Researcher: The target is a bacterial antibiotic biosynthesis monooxygenase: MLAITVRFHIRSGHGDAFFERVRQQAKDSLDREAACRQFDVCRNPQNPLEVFLYEIYDDEAAFAAHLTMPHFLAFDADVKGWVEGKIVEKWNRA

The starting nanobody, numbered sequentially along its chain, is: QVQLQESGGGLVQAGGSLRLSCAASGTIVGDNYAGWYRQAPGKEREFVATILDSGRTLYADSVKGRFTISRDNAKNTVYLQMNSLKPEDTAVYYCAVLDQERGGDRYWGQGTQVTVSS

Structure prediction before any mutation:
């Protein structure tokens, strides 16, 4: 399976709104995508502007399809102005 | 700085063909996910086709068998060959690149109009 890690740095004043919005994205991904197996949303307890995602997909094509979906495109557009930094990494999950 | 410039749009009769081009700078098409989206008046932007860095392709069901995405890495350009066009394909077509080195950010072109008349 493919693991995706995402680390967000959120613009000051938008941390709570972003956290709520990305939780909805996690729910939408799990509800609407059979090939999305896991979607964890984590927040740094020492810096609430830092958010970490742990996502599991069947393969890279499943992840690529996720990035094309209406619910993802809506999420991406909604949060674009709130995101100061974003790091996405791909891992093979044994 | 990422810039995407679409071209090749226009007016075409139903059953006709068009080839869209998207020239990229500030990002490398062959190292990223590059694709096409479209937006008809009063509708949400929808996925059309993408080509992955591996060369694997994905298509929306509504265009499978009619549209072909390809790329030319030497020209840093992605293409959409649109055949058997229907009035329902009328939309503004946007090039998009999801740049993996820039944290997976998606960059959009300005769009090119495709109008299919009956």
């Amino acid at each position: 399976m493919l693991a995706i890690t995402v680390r967000f740095h959120i613009r000051s004043g938008h941390g709570d709104a972003f956290f709520e919005r990305v939780r909805q994205q996690a729910k939408d991904s799990l509800d609407r995508e059979a090939a999305c197996r896991q979607f964890d949303v984590c927040r740094n307890p020492q810096n609430p502007l830092e958010v970490f995602l742990y996502e599991i997909y069947d393969d890279e094509a499943a992840f690529a399809a996720h990035l094309t979906m209406p619910h993802f495109l809506a999420f991406d557009a909604d949060v674009k102005g709130w995101v100061e930094g974003k790091i996405v990494e791909k891992w093979n999950r044994a | 700085q990422v810039q995407l410039q679409e071209s090749g749009g226009g007016l075409v009769q139903a059953g006709g063909s068009l080839r869209l081009s998207c020239a990229a700078s500030g990002t490398i098409v062959g190292d990223n996910y590059a694709g096409w989206y479209r937006q008809a008046p009063g509708k949400e932007r929808e996925f059309v086709a993408t080509i992955l860095d591996s060369g694997r392709t994905l298509y929306a069901d509504s265009v499978k068998g009619r549209f072909t995405i390809s790329r030319d890495n030497a020209k840093n350009t992605v293409y959409l060959q649109m055949n058997s066009l229907k009035p329902e394909d009328t939309a503004v077509y946007y090039c998009a690149v999801l740049d993996q080195e820039r944290g997976g950010d998606r960059y959009w072109g300005q769009g090119t109009q495709v109008t299919v008349s009956s």

Modeller: Every structure and outcome here reflects how a prediction model sees the interface, and none is a laboratory measurement.

Researcher: The first step puts lysine in place of the binder's Arg56, in CDR2, and aspartate in place of Gly103, in CDR3. Arg56 rests against target Ala61, while Gly103 grazes target Lys86 and Val88. What happens?

Modeller: Predicted binding is essentially unchanged, so the starting design remains our reference, the best so far. Lysine keeps the Ala61 contact, and aspartate forms no salt bridge with Lys86 despite their opposite charges.

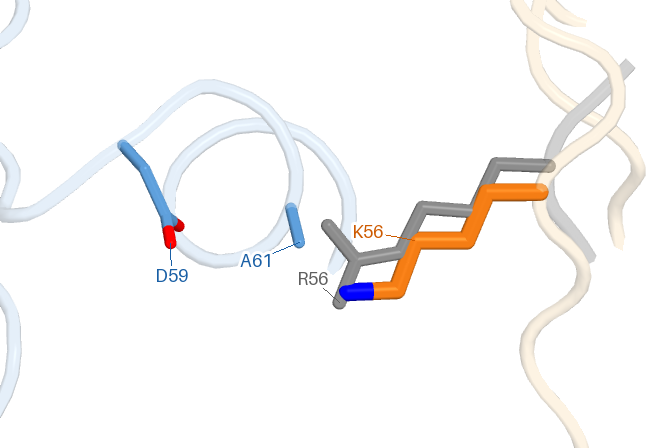
Lysine in place of Arg56 near target Asp59 and Ala61, with the old side chain gray, the new one orange and target residues blue. In every panel, a dashed line is a polar contact in that particular model; the text goes by what most predictions agree on, which may be fewer bonds.

Researcher: What about glutamate in place of Gly30, in CDR1, and tryptophan in place of Gly104, in CDR3? Gly30 has no stable contact, and Gly104 only brushes target Lys86.

Modeller: The pair is predicted to boost binding greatly and becomes the reference. Trp104 lies against the target's helical Phe63 and Leu67 and its strand residues Val88 and Lys90. Binder Asp105 gains a salt bridge to Lys86, although Gln100 loses its hydrogen bond to Lys90. Glu30 makes no steady contact, so the large ring covering nonpolar surface is the likelier cause, though neither swap appears alone.

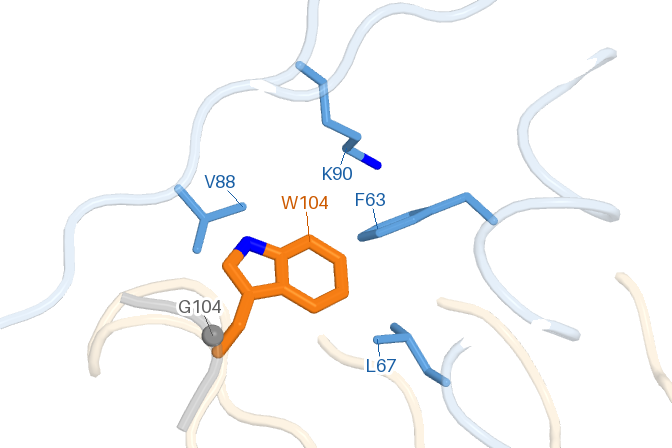
Tryptophan in place of Gly104, with target Phe63, Leu67, Val88 and Lys90.

Researcher: In CDR2, take threonine in place of Leu52 and alanine in place of Leu58. Both leucines touch target Ala64, and Leu58 also reaches Ala65.

Modeller: That comes out far behind in the prediction. Thr52 hydrogen-bonds to target Glu60 and binder Asp53 pairs with target Lys90, but Ala58 merely skims Ala61. The new polar contacts apparently cannot replace the leucines' cover over the helix's small alanines.

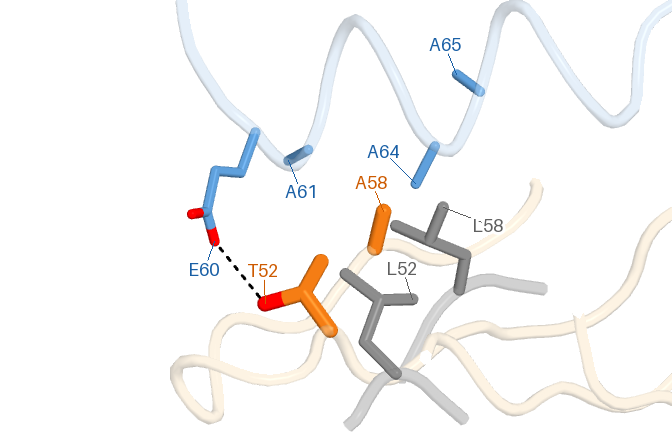
Threonine in place of Leu52 and alanine in place of Leu58, with target Glu60, Ala61, Ala64 and Ala65.

Researcher: And isoleucine in place of Gly103, with tyrosine in place of Arg106? In the reference, Gly103's backbone hydrogen-bonds to target Lys86, and Arg106, also in CDR3, bonds to target Leu67's backbone.

Modeller: These swaps are predicted to destabilize the complex. Tyr106 keeps the Leu67 bond and adds contacts with target Phe72 and Leu73, but Ile103 loses its bond to Lys86. Binder Asp105 also loses its salt bridge and sits near the target's like-charged Asp76. Those polar losses may outweigh the added packing.

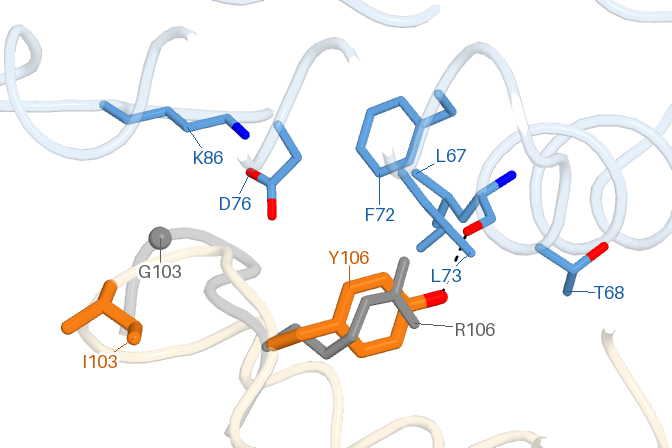
Isoleucine in place of Gly103 and tyrosine in place of Arg106, with target Leu67, Phe72, Leu73, Asp76 and Lys86.

Researcher: Suppose we put glutamate in place of Arg56, which touches target Ala61, and isoleucine in place of Leu58, which covers Ala64 and Ala65.

Modeller: The prediction comes out level, and the reference stays. Glu56 hardly reaches Ala61, while Ile58 still covers Ala64. Charge at 56 seems to matter little, and a similarly sized hydrophobic residue appears adequate at 58.

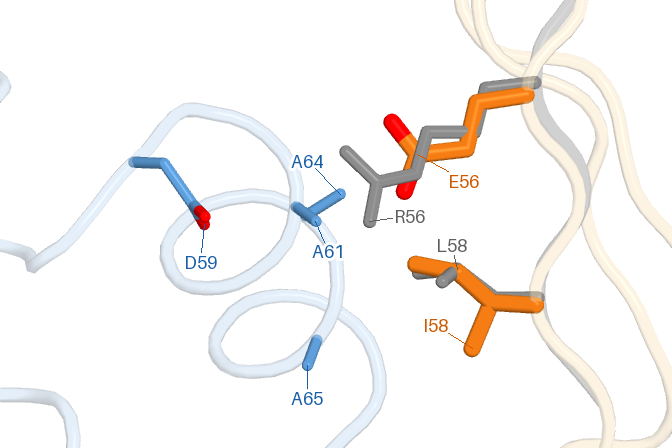
Glutamate in place of Arg56 and isoleucine in place of Leu58, with target Asp59, Ala61, Ala64 and Ala65.

Researcher: Next is valine in place of Tyr33, with lysine in place of Leu58. Tyr33, in CDR1, hydrogen-bonds to target Glu60 and lies against Ala64 and Leu67, while Leu58 sits on Ala64 and Ala65.

Modeller: Together they are predicted to diminish binding sharply. No reliable binding arrangement emerges, so the new contacts are unknown. Valine lacks tyrosine's reach and hydroxyl, and lysine brings charge to a nonpolar patch, so either could be responsible.

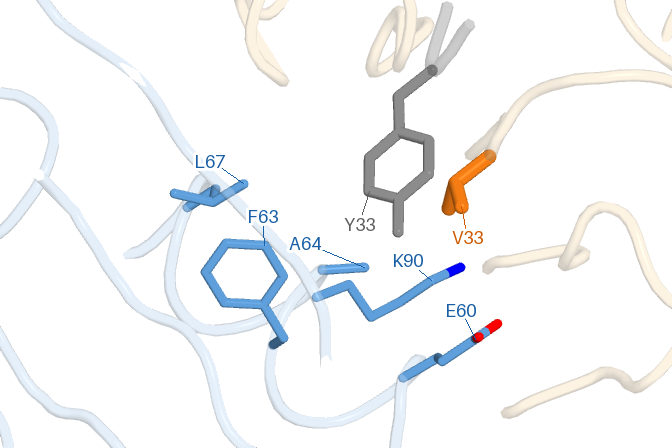
Valine in place of Tyr33, with target Glu60, Phe63, Ala64, Leu67 and Lys90.

Researcher: How about leucine in place of Arg56 and proline in place of Gly103? That affects the contact with target Ala61 and the backbone bond to target Lys86.

Modeller: Predicted binding holds about steady, and the reference is kept. Leu56 still touches Ala61. Pro103 leans on Lys86, and the backbone of binder Trp104 now supplies the hydrogen bond, which may compensate for the one lost.

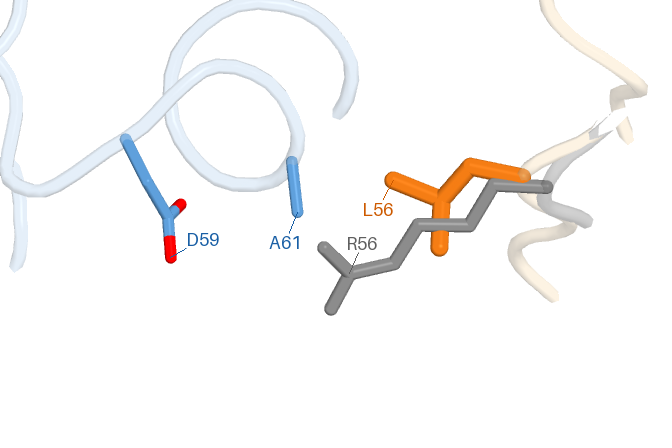
Leucine in place of Arg56, with target Asp59 and Ala61.

Researcher: Now tryptophan in place of Tyr33, and glutamate in place of Gln100 in CDR3. The tyrosine contacts target Glu60, Ala64 and Leu67, and the glutamine just brushes Lys90.

Modeller: This variant falls behind in the prediction. Trp33 reaches those same residues plus target Phe63, but makes no hydrogen bond to Glu60, and Glu100 still only brushes Lys90. Binder Trp104 loses Phe63 and Leu67, suggesting that the two large rings compete for one surface.

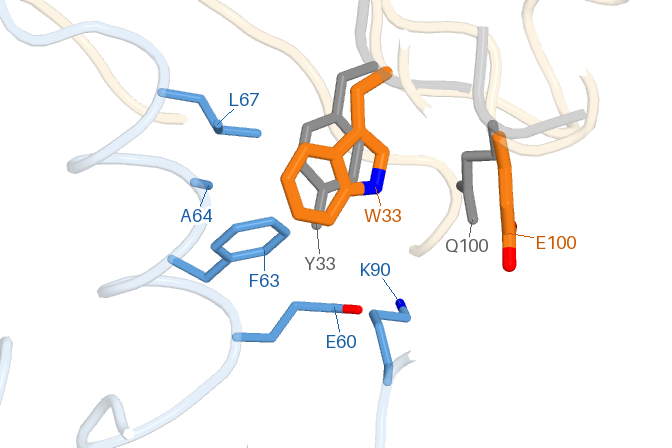
Tryptophan in place of Tyr33 and glutamate in place of Gln100, with target Glu60, Phe63, Ala64, Leu67 and Lys90.

Researcher: What of tyrosine in place of Leu98 and aspartate in place of Arg106? Leu98, in CDR3, rests on target Leu67, whose backbone accepts Arg106's hydrogen bond.

Modeller: The complex is predicted to be strongly destabilized. Tyr98 bonds to Leu67's backbone and touches Leu67 and target Phe72. Asp106 finds a salt bridge with target Lys80 but lies close to Asp76. Repulsion there is plausible, as is a poor fit for the bulkier residue at 98.

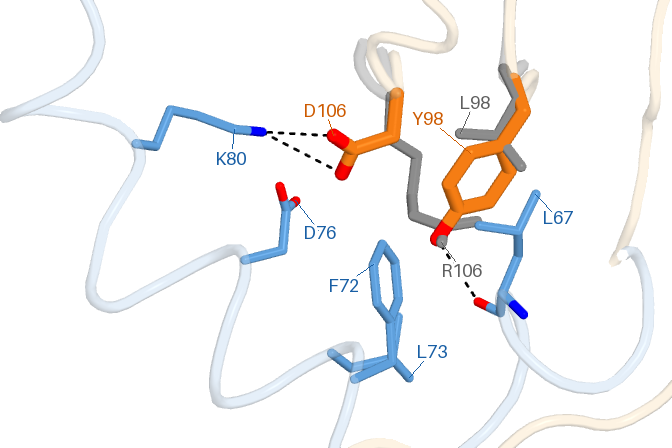
Tyrosine in place of Leu98 and aspartate in place of Arg106, with target Leu67, Phe72, Leu73, Asp76 and Lys80.

Researcher: Consider tryptophan in place of Tyr33 again, now with serine in place of Leu98. Both old residues touch target Leu67, and Tyr33 also contacts Glu60 and Ala64.

Modeller: The prediction puts it far behind. Trp33 packs as it did before, again without the Glu60 bond, and Ser98 makes no lasting contact. The drop exceeds that of the earlier Trp33 variant, which suggests that hydrophobic contact from 98 matters.

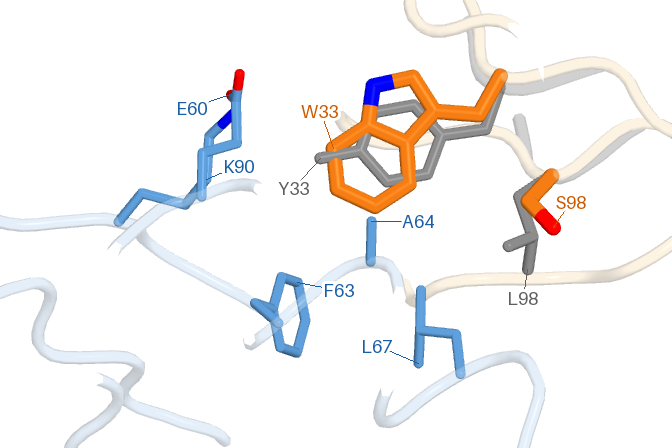
Tryptophan in place of Tyr33 and serine in place of Leu98, with target Glu60, Phe63, Ala64, Leu67 and Lys90.

Researcher: Then asparagine in place of Tyr33 and tyrosine in place of Trp104? Tyr33 holds target Glu60, Ala64 and Leu67, and Trp104 spans Phe63, Leu67, Val88 and Lys90.

Modeller: That is predicted to diminish binding. Tyr104 keeps the three hydrophobic partners and hydrogen-bonds to Lys90, but Asn33 scarcely reaches Ala64. The lost contacts at 33 are the more visible explanation, although the smaller ring at 104 may contribute.

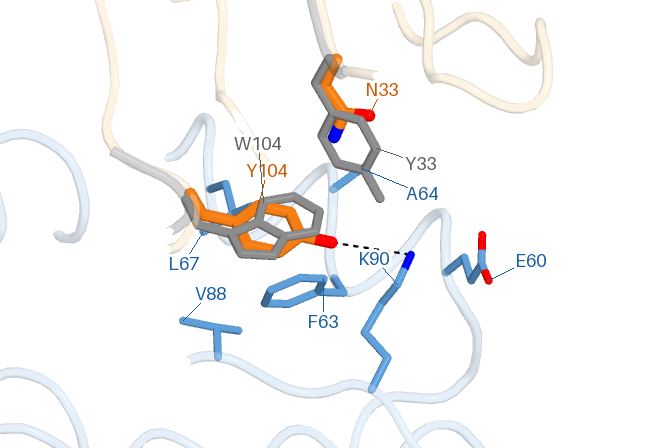
Asparagine in place of Tyr33 and tyrosine in place of Trp104, with target Glu60, Phe63, Ala64, Leu67, Val88 and Lys90.

Researcher: Pair tyrosine in place of Trp104 with isoleucine in place of Arg106. At stake are the ring's four target contacts and arginine's bond to the target's Leu67 backbone.

Modeller: This pairing is predicted to destabilize the complex severely. Tyr104 now rests only on target Lys86, Ile106 touches Leu73, and binder Asp105 sits near target Asp76. Since Tyr104 occupies the hydrophobic patch when Arg106 is present, the arginine may help position the loop.

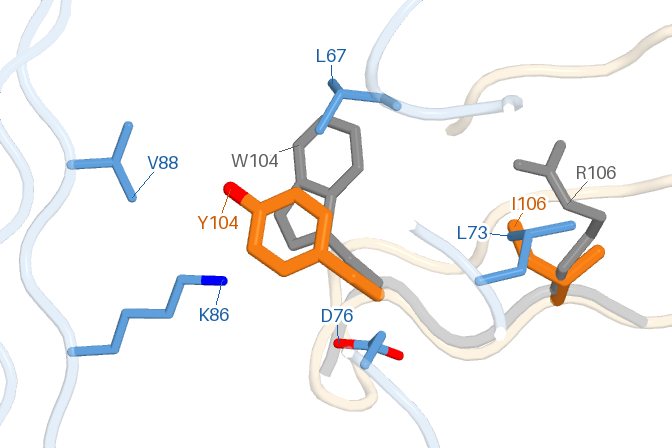
Tyrosine in place of Trp104 and isoleucine in place of Arg106, with the old binder overlaid on the new pose and target Leu67, Leu73, Asp76, Lys86 and Val88.

Researcher: What follows from serine in place of Leu58 and isoleucine in place of Asp105? Leu58 covers target Ala64 and Ala65, and Asp105 forms the salt bridge to Lys86.

Modeller: Predicted binding is greatly diminished, with no trustworthy placement of the nanobody. Serine offers little hydrophobic surface and isoleucine cannot form a salt bridge, so two separate anchors probably go at once.

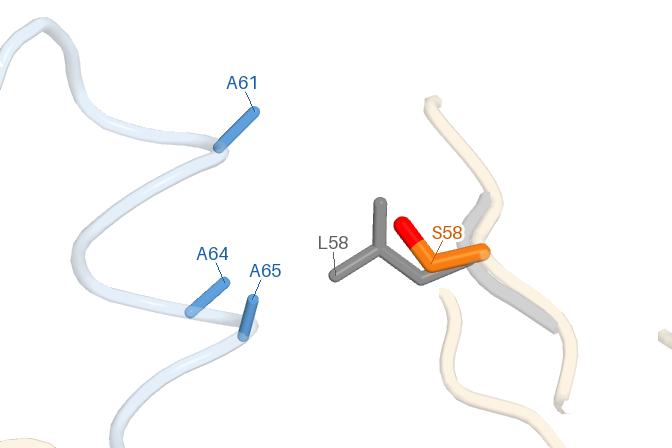
Serine in place of Leu58, with the variant overlaid on the earlier design's pose and target Ala61, Ala64 and Ala65.

Researcher: Take threonine in place of Leu98, which sits against target Leu67, and asparagine in place of Gln100, which skims target Lys90.

Modeller: It comes out a long way behind in the prediction. Thr98 only grazes Leu67, Asn100 has no persistent contact, and binder Trp104 loses Leu67 too. A shorter, more polar residue at 98 may loosen that whole hydrophobic cluster.

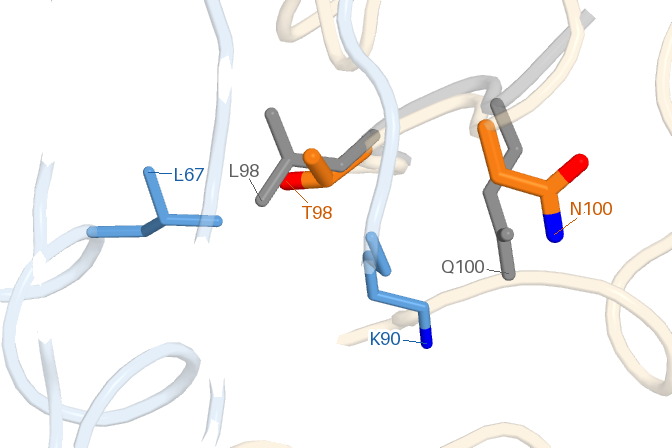
Threonine in place of Leu98 and asparagine in place of Gln100, with target Leu67 and Lys90.

Researcher: And isoleucine in place of Leu98, with alanine in place of Gly103? The leucine touches target Leu67, and the glycine's backbone bonds to target Lys86.

Modeller: The pair is predicted to stabilize the complex and becomes the reference. Ile98 keeps the Leu67 contact, while Ala103 keeps the hydrogen bond and adds packing against Lys86. Alanine may also stiffen the loop, but the gain cannot be assigned to either swap alone.

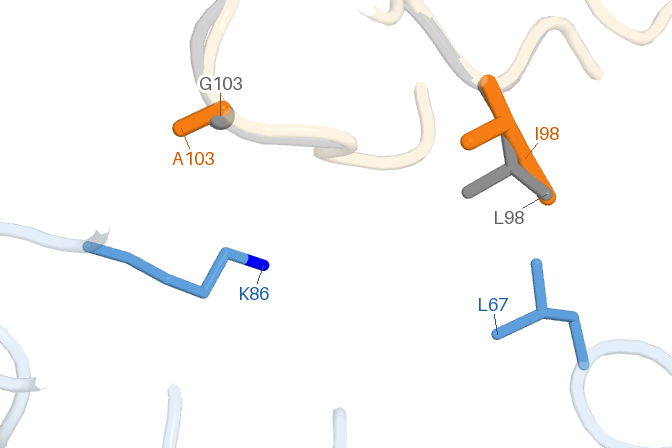
Isoleucine in place of Leu98 and alanine in place of Gly103, with target Leu67 and Lys86.

Researcher: What about aspartate in place of Ile98 and phenylalanine in place of Trp104? Both old residues touch target Leu67, and Trp104 also meets Phe63, Val88 and Lys90.

Modeller: They are predicted to diminish binding drastically. The nanobody adopts a different pose, with Asp98 grazing target Met69 and Pro70, and Phe104 grazing Arg32, Glu33 and Ala34. A charge beside Leu67, combined with a smaller ring, probably undoes the hydrophobic cluster.

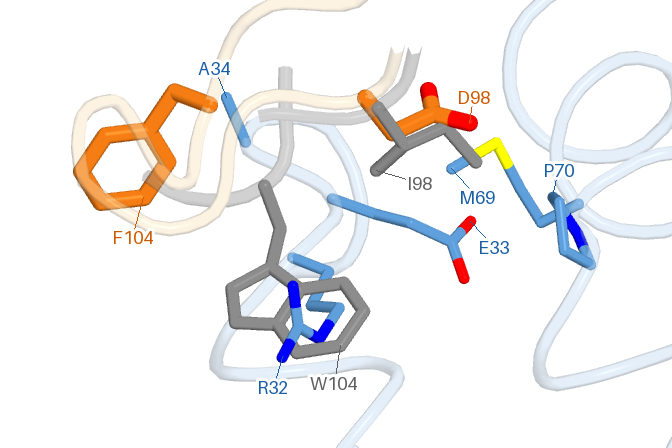
Aspartate in place of Ile98 and phenylalanine in place of Trp104, with the old binder overlaid on the new pose and target Arg32, Glu33, Ala34, Met69 and Pro70.

Researcher: Which design is best overall?

Modeller: The one carrying Glu30, Ile98, Ala103 and Trp104, which comes out far ahead of the start and has a confidently predicted interface: QVQLQESGGGLVQAGGSLRLSCAASGTIVEDNYAGWYRQAPGKEREFVATILDSGRTLYADSVKGRFTISRDNAKNTVYLQMNSLKPEDTAVYYCAVIDQERAWDRYWGQGTQVTVSS

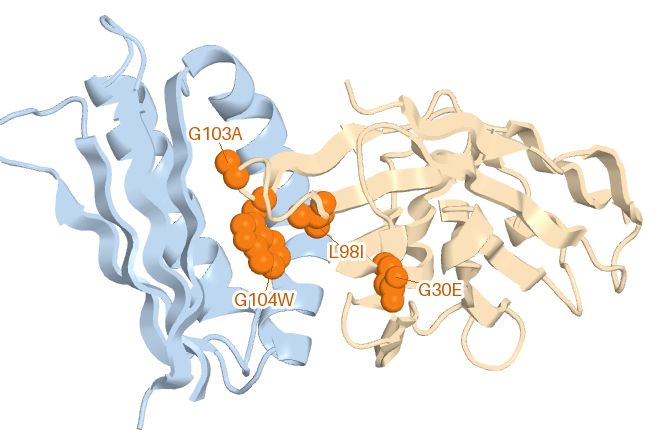
The whole final complex, with the target pale blue, the binder pale orange and side chains that differ from the start as orange spheres.

Researcher: So what does this target want from a binder?

Modeller: The predictions favor hydrophobic cover around target Leu67 and Ala64. On the binder, that means tryptophan at 104 bridging helix and strand, isoleucine or leucine at 98, leucine at 52, and leucine or isoleucine at 58. Framework Tyr37 and Phe47 add contacts with target Leu73 and Thr68.

They also favor keeping the polar links: binder Tyr33 to target Glu60, Arg106 to the Leu67 backbone, and both Asp105 and the backbone of a small residue at 103 to Lys86. Position 56 tolerates varied side chains.

Because the swaps come in pairs, individual blame remains an inference. Still, the predictions argue against small or charged residues at 58 and 98, a second tryptophan at 33, negative charge near target Asp76, and trading the leucines' packing for new polar contacts.